# Nanobody interface with a DUF2794 domain-containing protein

The nanobody covered a helix and a neighbouring strand on its target, a DUF2794 domain-containing protein from Alphaproteobacteria. This surface mixed aromatic and aliphatic side chains with arginines and an aspartate. All structures and binding effects described here, however believable, were computed rather than measured.

Target sequence: MDERIGAEPRSQDSSNRVVPFPTAPVVPQVAFDRSELRTLFNLYGRMVSAGEWRDYALDFRRDKAVFSIYRRSSETALFRVEKDPKLARRQGAYSVISAAGIVLKRGHDLARVLAVLEKPLRVV

Starting nanobody: QLQLVESGGGLVQAGGSMRLSCAASRNIELMELGWHRQAPGKQRELVAKILPSGANYADSVKGRFTISRDNTKNTVYLQMNSLKVEDTAVYYCAAYDFLEGQRYWGQGTQVTVSS

The two are predicted to dock like this:
């Protein structure tokens, strides 16, 4: 239950661990699947190698999964990539959102949505 | 439920080279893997990390250290060249499993660089 509370490799440097509460109810969470993770981290790895991005966070919530991208260990993400199943039948489940909160791209195909990040973007 | 076992540490003279290995107990394809180090009296610091397609290095080791991975052997490596006395530390293998959202640590291997 508490094992997926946020970005661990970037923000947590302390050891913490709990023997879980075996009788606690399982709360459904929105997560990225294997194919989505391959797509996300293939892009992320290229951008890290290019020096554009330095850190990331994964957050699986009840309503959406969020992949956040950071240039440095700053408090504000440069971009967020969201998967929101409630939007799947409308404009699409996937979106890329800027630090200013502007939706840069939304759609049904994660790779197509992520393409907005592979071209040089002017951060305002 | 991931075991990480480091090997390859030891004593080396300054200017020398050493290769660390970290064997994982299961598939590493969808993991971030990395090496951290902790010198006596200092905080543990990231040395290098590797994702499925890309790597990142601490500034203090760029150009001297190379991280690599072999997914068929579930193993990550750190090639350390041009070693300096200040590289002396316990080196820890770390993994972050993207599917589980969990971080795992090895027990560490000592690297000692003498002048």
């Amino acid at each position: 239950m508490d094992e997926r509370i946020g970005a661990e490799p970037r923000s947590q440097d302390s050891s913490n661990r709990v023997v879980p509460f075996p009788t606690a109810p399982v709360v459904p969470q929105v997560a990225f699947d294997r194919s989505e993770l391959r797509t996300l981290f293939n892009l992320y790895g290229r951008m890290v190698s290019a020096g554009e991005w330095r850190d990331y966070a994964l957050d699986f919530r009840r309503d959406k999964a969020v992949f956040s991208i950071y240039r440095r260990s700053s408090e504000t993400a440069l971009f967020r990539v969201e998967k929101d199943p409630k939007l799947a039948r409308r404009q699409g489940a996937y979106s890329v959102i800027s630090a200013a909160g502007i939706v840069l791209k939304r759609g049904h195909d994660l790779a197509r949505v992520l393409a907005v990040l592979e071209k040089p973007l002017r951060v305002v | 439920q991931l075991q990480l076992v480091e090997s390859g540490g030891g004593l080396v003279q300054a200017g020398g080279s050493m290769r660390l290995s970290c064997a994982a107990s299961r598939n590493i394809e969808l993991m971030e893997l990395g090496w951290h180090r902790q010198a006596p009296g200092k905080q543990r610091e990231l040395v290098a990390k590797i994702l499925p397609s890309g790597a990142n290095y601490a500034d203090s080791v760029k150009g001297r250290f190379t991280i690599s991975r072999d997914n068929t052997k579930n193993t990550v490596y750190l090639q350390m060249n041009s070693l300096k006395v200040e590289d002396t530390a316990v080196y820890y293998c770390a993994a972050y499993d993207f599917l589980e959202g969990q971080r795992y640590w090895g027990q560490g291997t000592q690297v000692t660089v003498s002048s």

Residues are numbered sequentially along each chain, without an antibody scheme. At the start, CDR1 of the binder met target Arg34 and Arg38 on the helix and Tyr56 on the strand. CDR2 lay along the target helix from Phe41 to Val48 and also reached the strand, while CDR3 covered a largely hydrophobic patch around target Leu37, Phe41 and Tyr56. Each step made one swap in the reference, meaning the best binder design up to that point.

Step 1. Asn56→Gly in CDR2 was predicted to stabilize the complex greatly and became the reference. The asparagine had rested against target Val48, which glycine only grazed. The binder shifted, and its Lys49 gave up a salt bridge with target Asp55 while gaining a hydrogen bond to target Tyr44. Removing the side chain may have let the loop settle more comfortably against the helix.

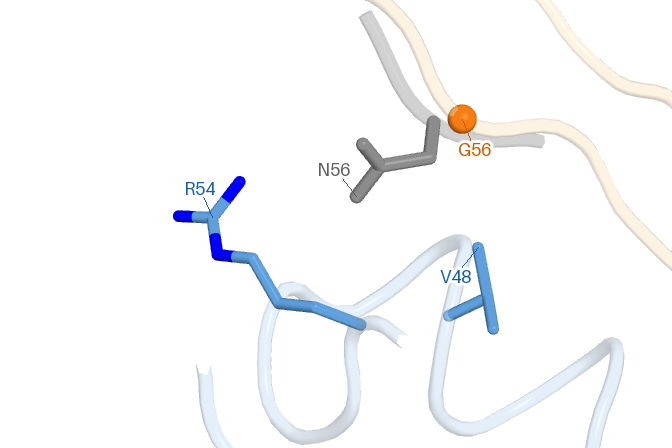
Asn56→Gly is shown near target Val48 and Arg54, with the old side chain in gray, the new residue in orange and target residues in blue. In every panel, a dashed line is a polar contact in that particular model; the text goes by what most predictions agree on, which may be fewer bonds.

Step 2. The calculation strongly disfavored Gly54→Leu in CDR2. Glycine had only brushed target Gly45 and Ser49, whereas leucine pressed against Gly45 and Val48. The binder moved, its Lys49 lost the hydrogen bonds to target Tyr44 and Arg54, and its Glu32 stopped resting on target Tyr56. The added bulk probably levered these partners apart.

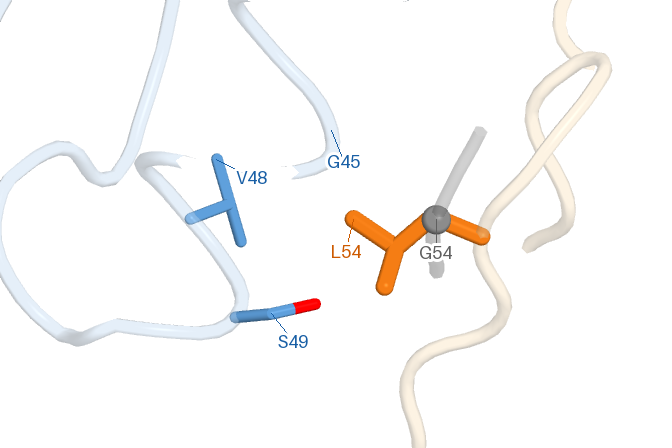
Gly54→Leu is shown beside target Gly45, Val48 and Ser49.

Step 3. Leu51→Ile in CDR2 was predicted to destabilize the complex severely. Leucine had nestled among target Phe41, Tyr44 and Gly45, and the isoleucine variant could not be placed reliably. Since the two side chains are the same size and similarly hydrophobic, shape may matter here.

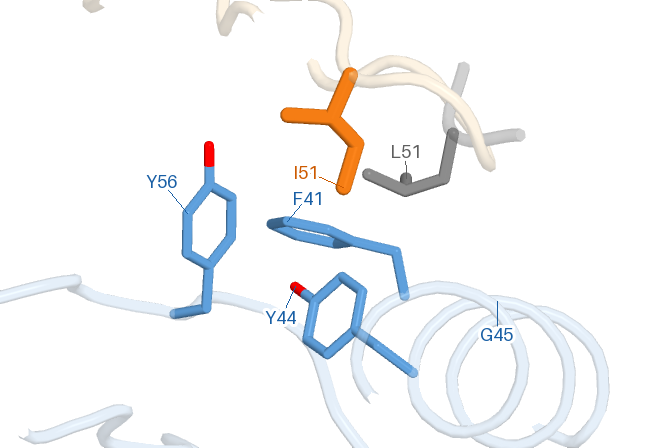
Leu51→Ile appears with target Phe41, Tyr44, Gly45 and Tyr56.

Step 4. In CDR3, Phe98→Leu was disfavored by the calculation. Leucine kept the phenylalanine's partners, target Leu37, Phe41 and Tyr56, although the binder shifted. A smaller aliphatic group plausibly filled this aromatic patch less well than a flat ring.

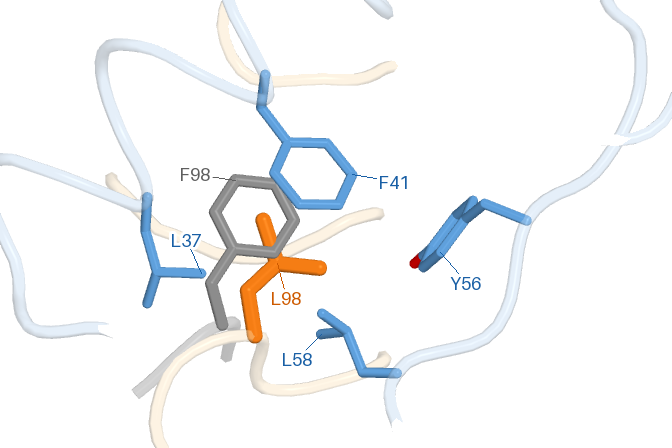
Phe98→Leu is drawn with target Leu37, Phe41, Tyr56 and Leu58.

Step 5. A less stable complex was predicted for Leu99→Tyr in CDR3. Both side chains lay against target Arg34 and Leu37, so the larger ring found no new partner. The binder changed position, but the contacts gave no clear reason for the loss.

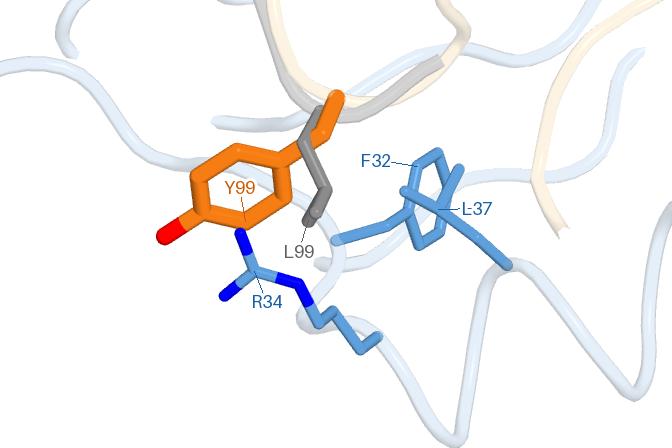
Leu99→Tyr is shown near target Phe32, Arg34 and Leu37.

Step 6. Phe98→Tyr in CDR3 was strongly disfavored by the calculation. Phenylalanine had sat against target Leu37, Phe41 and Tyr56, and with tyrosine the binding arrangement became uncertain. A hydroxyl may be costly to accommodate in this mostly nonpolar patch.

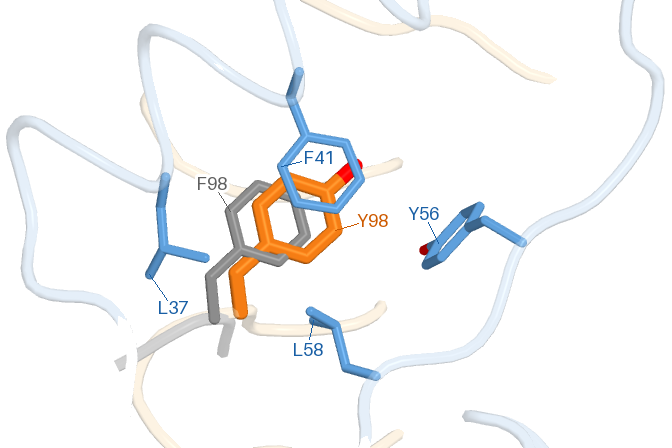
Phe98→Tyr appears with target Leu37, Phe41, Tyr56 and Leu58.

Step 7. The CDR2 swap Ser53→Trp was predicted to destabilize the complex greatly. Serine had tucked against target Asn42 and hydrogen-bonded to the backbone of Phe41 and Asn42. The variant gave no dependable model, but tryptophan lacks that hydroxyl and was probably too large to sit so near the helix.

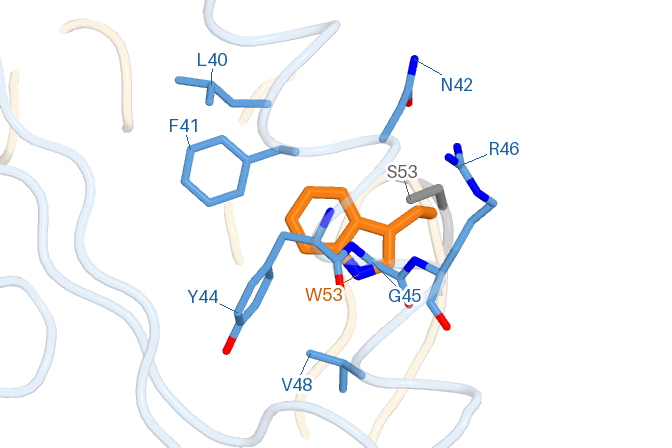
Ser53→Trp is laid onto the earlier design's pose, among target residues including Phe41, Asn42, Gly45 and Arg46.

Step 8. The calculation heavily disfavored Tyr96→Arg in CDR3. Arginine kept the tyrosine's contact with target Tyr56, added a hydrogen bond to it and formed a salt bridge with target Asp55. However, binder Glu32 lost its hold on target Tyr56 and ended up near the like charge of Asp55, and binder Leu30 parted from target Arg38. These costs apparently outweighed the new polar bonds.

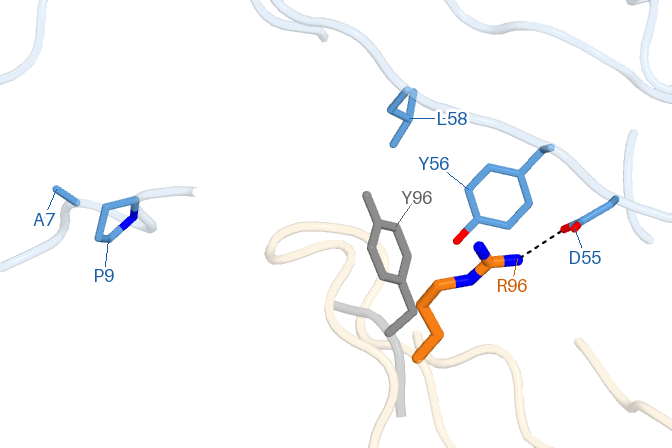
Tyr96→Arg is drawn with target Ala7, Pro9, Asp55, Tyr56 and Leu58.

Step 9. For Leu51→Arg in CDR2, the prediction was a far less stable complex. No trustworthy arrangement replaced the leucine's fit against target Phe41, Tyr44 and Gly45. A long, charged side chain was presumably a poor match for that site in both shape and polarity.

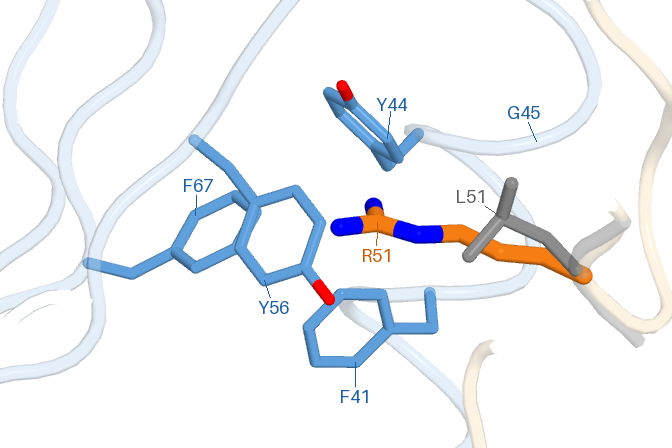
Leu51→Arg is laid onto the earlier design's pose, with target Phe41, Tyr44, Gly45, Tyr56 and Phe67.

Step 10. Pro52→Thr in CDR2 was favored by the calculation and joined Gly56 in the reference. Proline had made glancing contact with target Phe41 and Asn42, and threonine only skimmed Asn42. The benefit may have been indirect: neighbouring binder Ser53 now lay against target Gly45, perhaps because the backbone was freed from the proline ring.

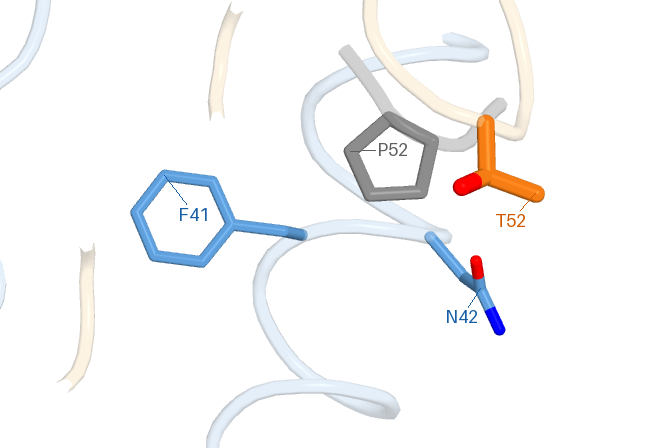
Pro52→Thr is shown beside target Phe41 and Asn42.

Step 11. Lys49→His in CDR2 was predicted to destabilize the complex sharply. Lysine had hydrogen-bonded to target Tyr44 and the backbone of Arg54, while histidine made only faint contact with target Val48. The binder shifted, and its Ser53 lost contacts with target Phe41 and Gly45. Histidine was probably too short to reach the lysine's partners.

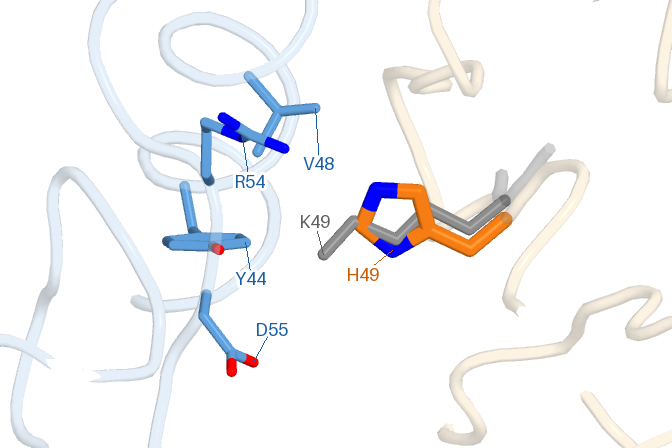
Lys49→His appears with target Tyr44, Val48, Arg54 and Asp55.

Step 12. In CDR1, Leu30→His was strongly disfavored by the calculation. Leucine had leaned on target Arg34 and Arg38, and the variant's placement was unreliable. Arginine has a hydrocarbon stem beneath its charged tip, which may suit leucine better than a polar ring.

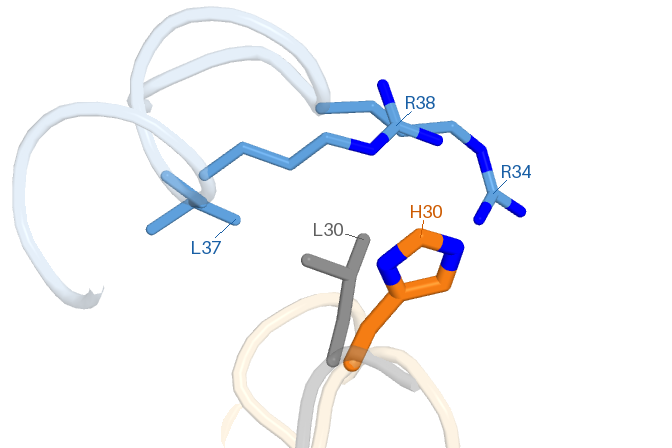
Leu30→His is laid onto the earlier design's pose, beside target Arg34, Leu37 and Arg38.

Step 13. The calculation disfavored Ala55→Val in CDR2. This residue's backbone kept its hydrogen bond to target Ser49. Nearby, though, binder Leu51 lost contact with target Gly45, and binder Ser53 lost a hydrogen bond to the backbone of target Arg46. The branched side chain may have disturbed the loop's close fit.

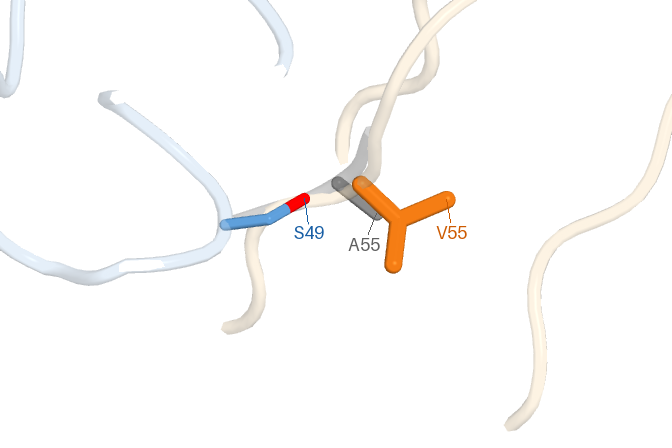
Ala55→Val is shown next to target Ser49.

Step 14. Phe98→Tyr in CDR3, repeated on the reference carrying Thr52, was again predicted to destabilize the complex greatly. Here phenylalanine had contacted target Leu37 and Phe41, whereas tyrosine lay against Phe41 and Tyr56, with a backbone hydrogen bond to the latter. Binder Leu51 gained contact with target Val48, but binder Leu30 left target Arg38, and binder Ser53 lost its bond to target Phe41 and its snug fit against Asn42. Accommodating the hydroxyl seemed to unsettle the other loops.

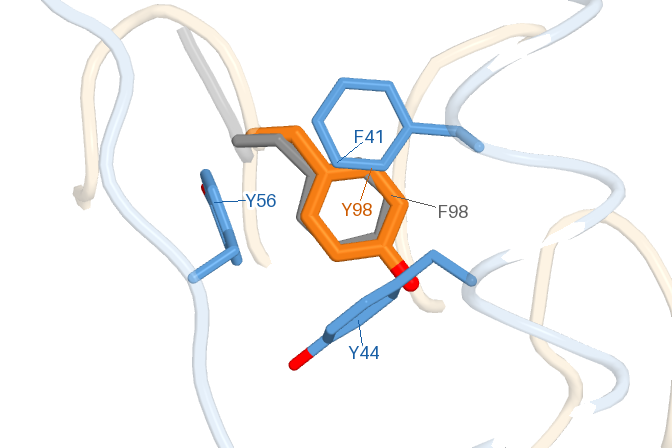
Phe98→Tyr is shown with target Phe41, Tyr44 and Tyr56, the old binder laid onto the new pose.

Step 15. Leu30→Gln in CDR1 was heavily disfavored by the calculation. Without the leucine against target Arg34 and Arg38, the complex could not be modelled with any certainty. Together with the histidine result, this suggested a preference for a nonpolar side chain despite the charged neighbours.

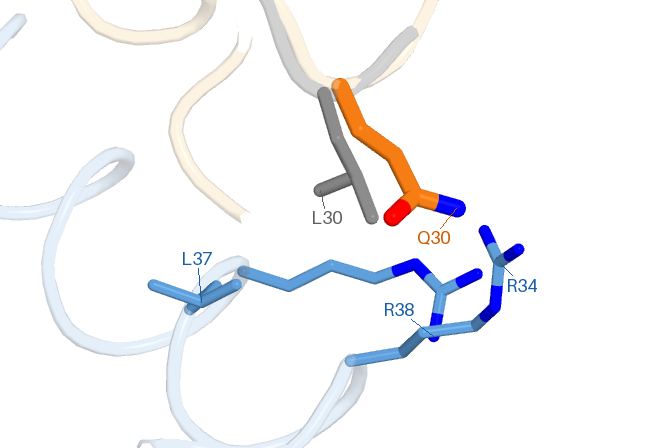
Leu30→Gln is laid onto the earlier design's pose, near target Arg34, Leu37 and Arg38.

Step 16. A large loss of complex stability was predicted for Tyr96→Leu in CDR3. The binder's tyrosine had rested on target Tyr56, and the leucine variant's position remained unresolved. Neither leucine nor arginine substituted well, so contact between aromatic rings may be what counted.

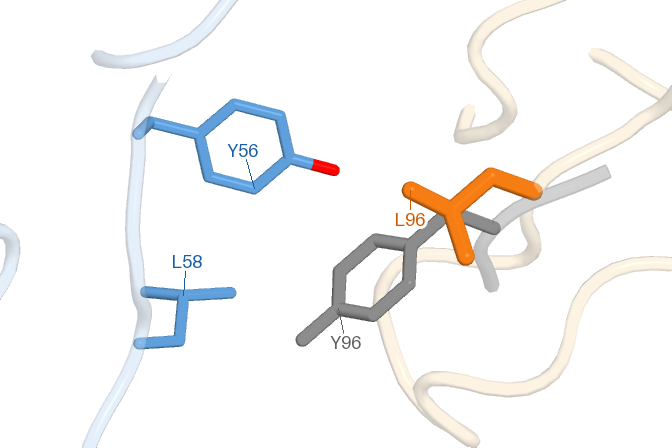
Tyr96→Leu is drawn with target Tyr56 and Leu58.

Step 17. Phe98→Trp in CDR3 was predicted to destabilize the complex. Tryptophan retained target Leu37 and Phe41, extended to Tyr56 and Leu58, and hydrogen-bonded to Tyr56. Yet the binder moved, its Leu51 left target Gly45, and its Ser53 lost the bonds to the backbone of target Phe41 and Asn42. The larger ring apparently gained its contacts at the expense of CDR2.

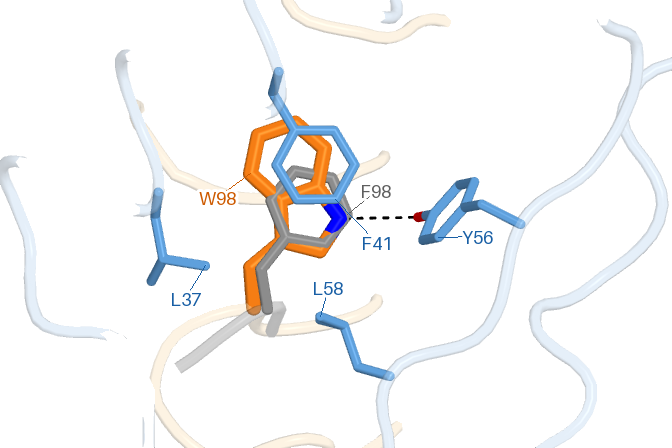
Phe98→Trp is shown with target Leu37, Phe41, Tyr56 and Leu58, the old binder laid onto the new pose.

Step 18. The calculation strongly disfavored Glu32→Tyr in CDR1. Glutamate had both lain against target Tyr56 and hydrogen-bonded to it. No reliable arrangement emerged for the variant, possibly because a bulky ring could not reproduce that bond in the available space.

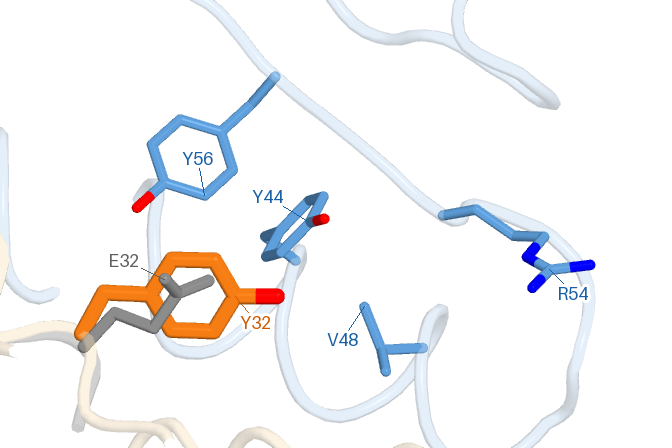
Glu32→Tyr is laid onto the earlier design's pose, with target Tyr44, Val48, Arg54 and Tyr56.

Step 19. Ser53→Leu in CDR2 was predicted to destabilize the complex severely. Serine had bonded to the backbone of target Phe41, Asn42 and Arg46, whereas leucine bonded only through its own backbone, to target Ser49. In the shifted complex, binder Thr52 engaged target Phe41 and binder Leu51 traded target Gly45 for Tyr56, while binder Lys49 lost its bonds to target Tyr44 and Arg54. The small hydroxyl side chain had probably held the loop in register.

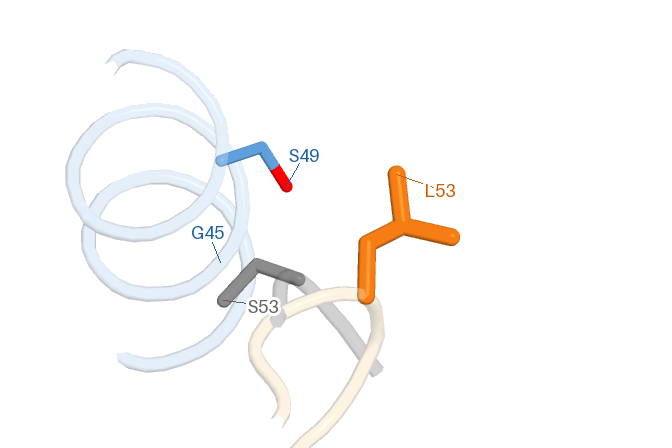
Ser53→Leu is shown with target Gly45 and Ser49, the old binder laid onto the new pose.

The best design overall was the reference from step 10, which carried Asn56→Gly and Pro52→Thr. Its interface was modelled with confidence, and its complex was predicted to be far more stable than the starting one.

Final nanobody: QLQLVESGGGLVQAGGSMRLSCAASRNIELMELGWHRQAPGKQRELVAKILTSGAGYADSVKGRFTISRDNTKNTVYLQMNSLKVEDTAVYYCAAYDFLEGQRYWGQGTQVTVSS

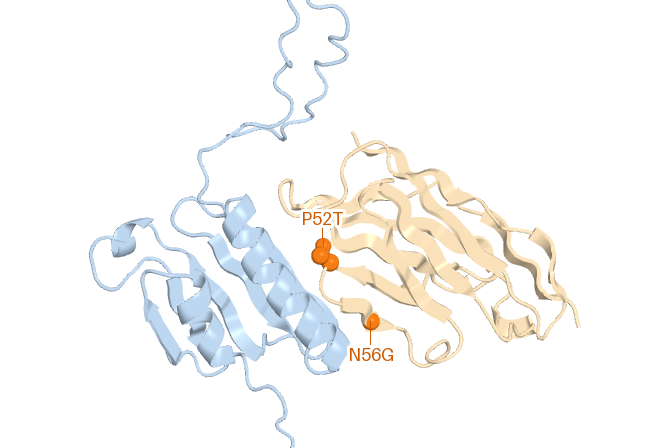
The whole final complex is shown with the target in pale blue, the binder in pale orange and the changed residues, Gly56 and Thr52, as orange spheres.

## What the predictions favored on this target

Along the target helix, the predictions favored a compact, closely fitting CDR2. Binder Ser53 supplied a small hydroxyl for the helix backbone, Leu51 a nonpolar fit against target Phe41, Tyr44 and Gly45, and Lys49 a long hydrogen-bond donor for target Tyr44 and Arg54. Small residues were preferred at binder positions 54 to 56, and threonine over proline at 52. Both retained swaps made little contact themselves and seemed to help their neighbours instead.

In the binder's other loops, the calculation preferred a plain phenyl ring at 98 against target Leu37 and Phe41, leucines at 30 and 99 beside target Arg34, and an aromatic Tyr96 with a hydrogen-bonding Glu32 at target Tyr56. Binder Glu29 formed a salt bridge with target Arg38, but its importance was not tested.

The predictions argued against adding bulk at binder positions 53 to 55, adding polarity at 30, 51 or 98, and even changing the branching of Leu51. Extra local contacts, such as those of Arg96 or Trp98, brought no predicted benefit when established contacts elsewhere were lost.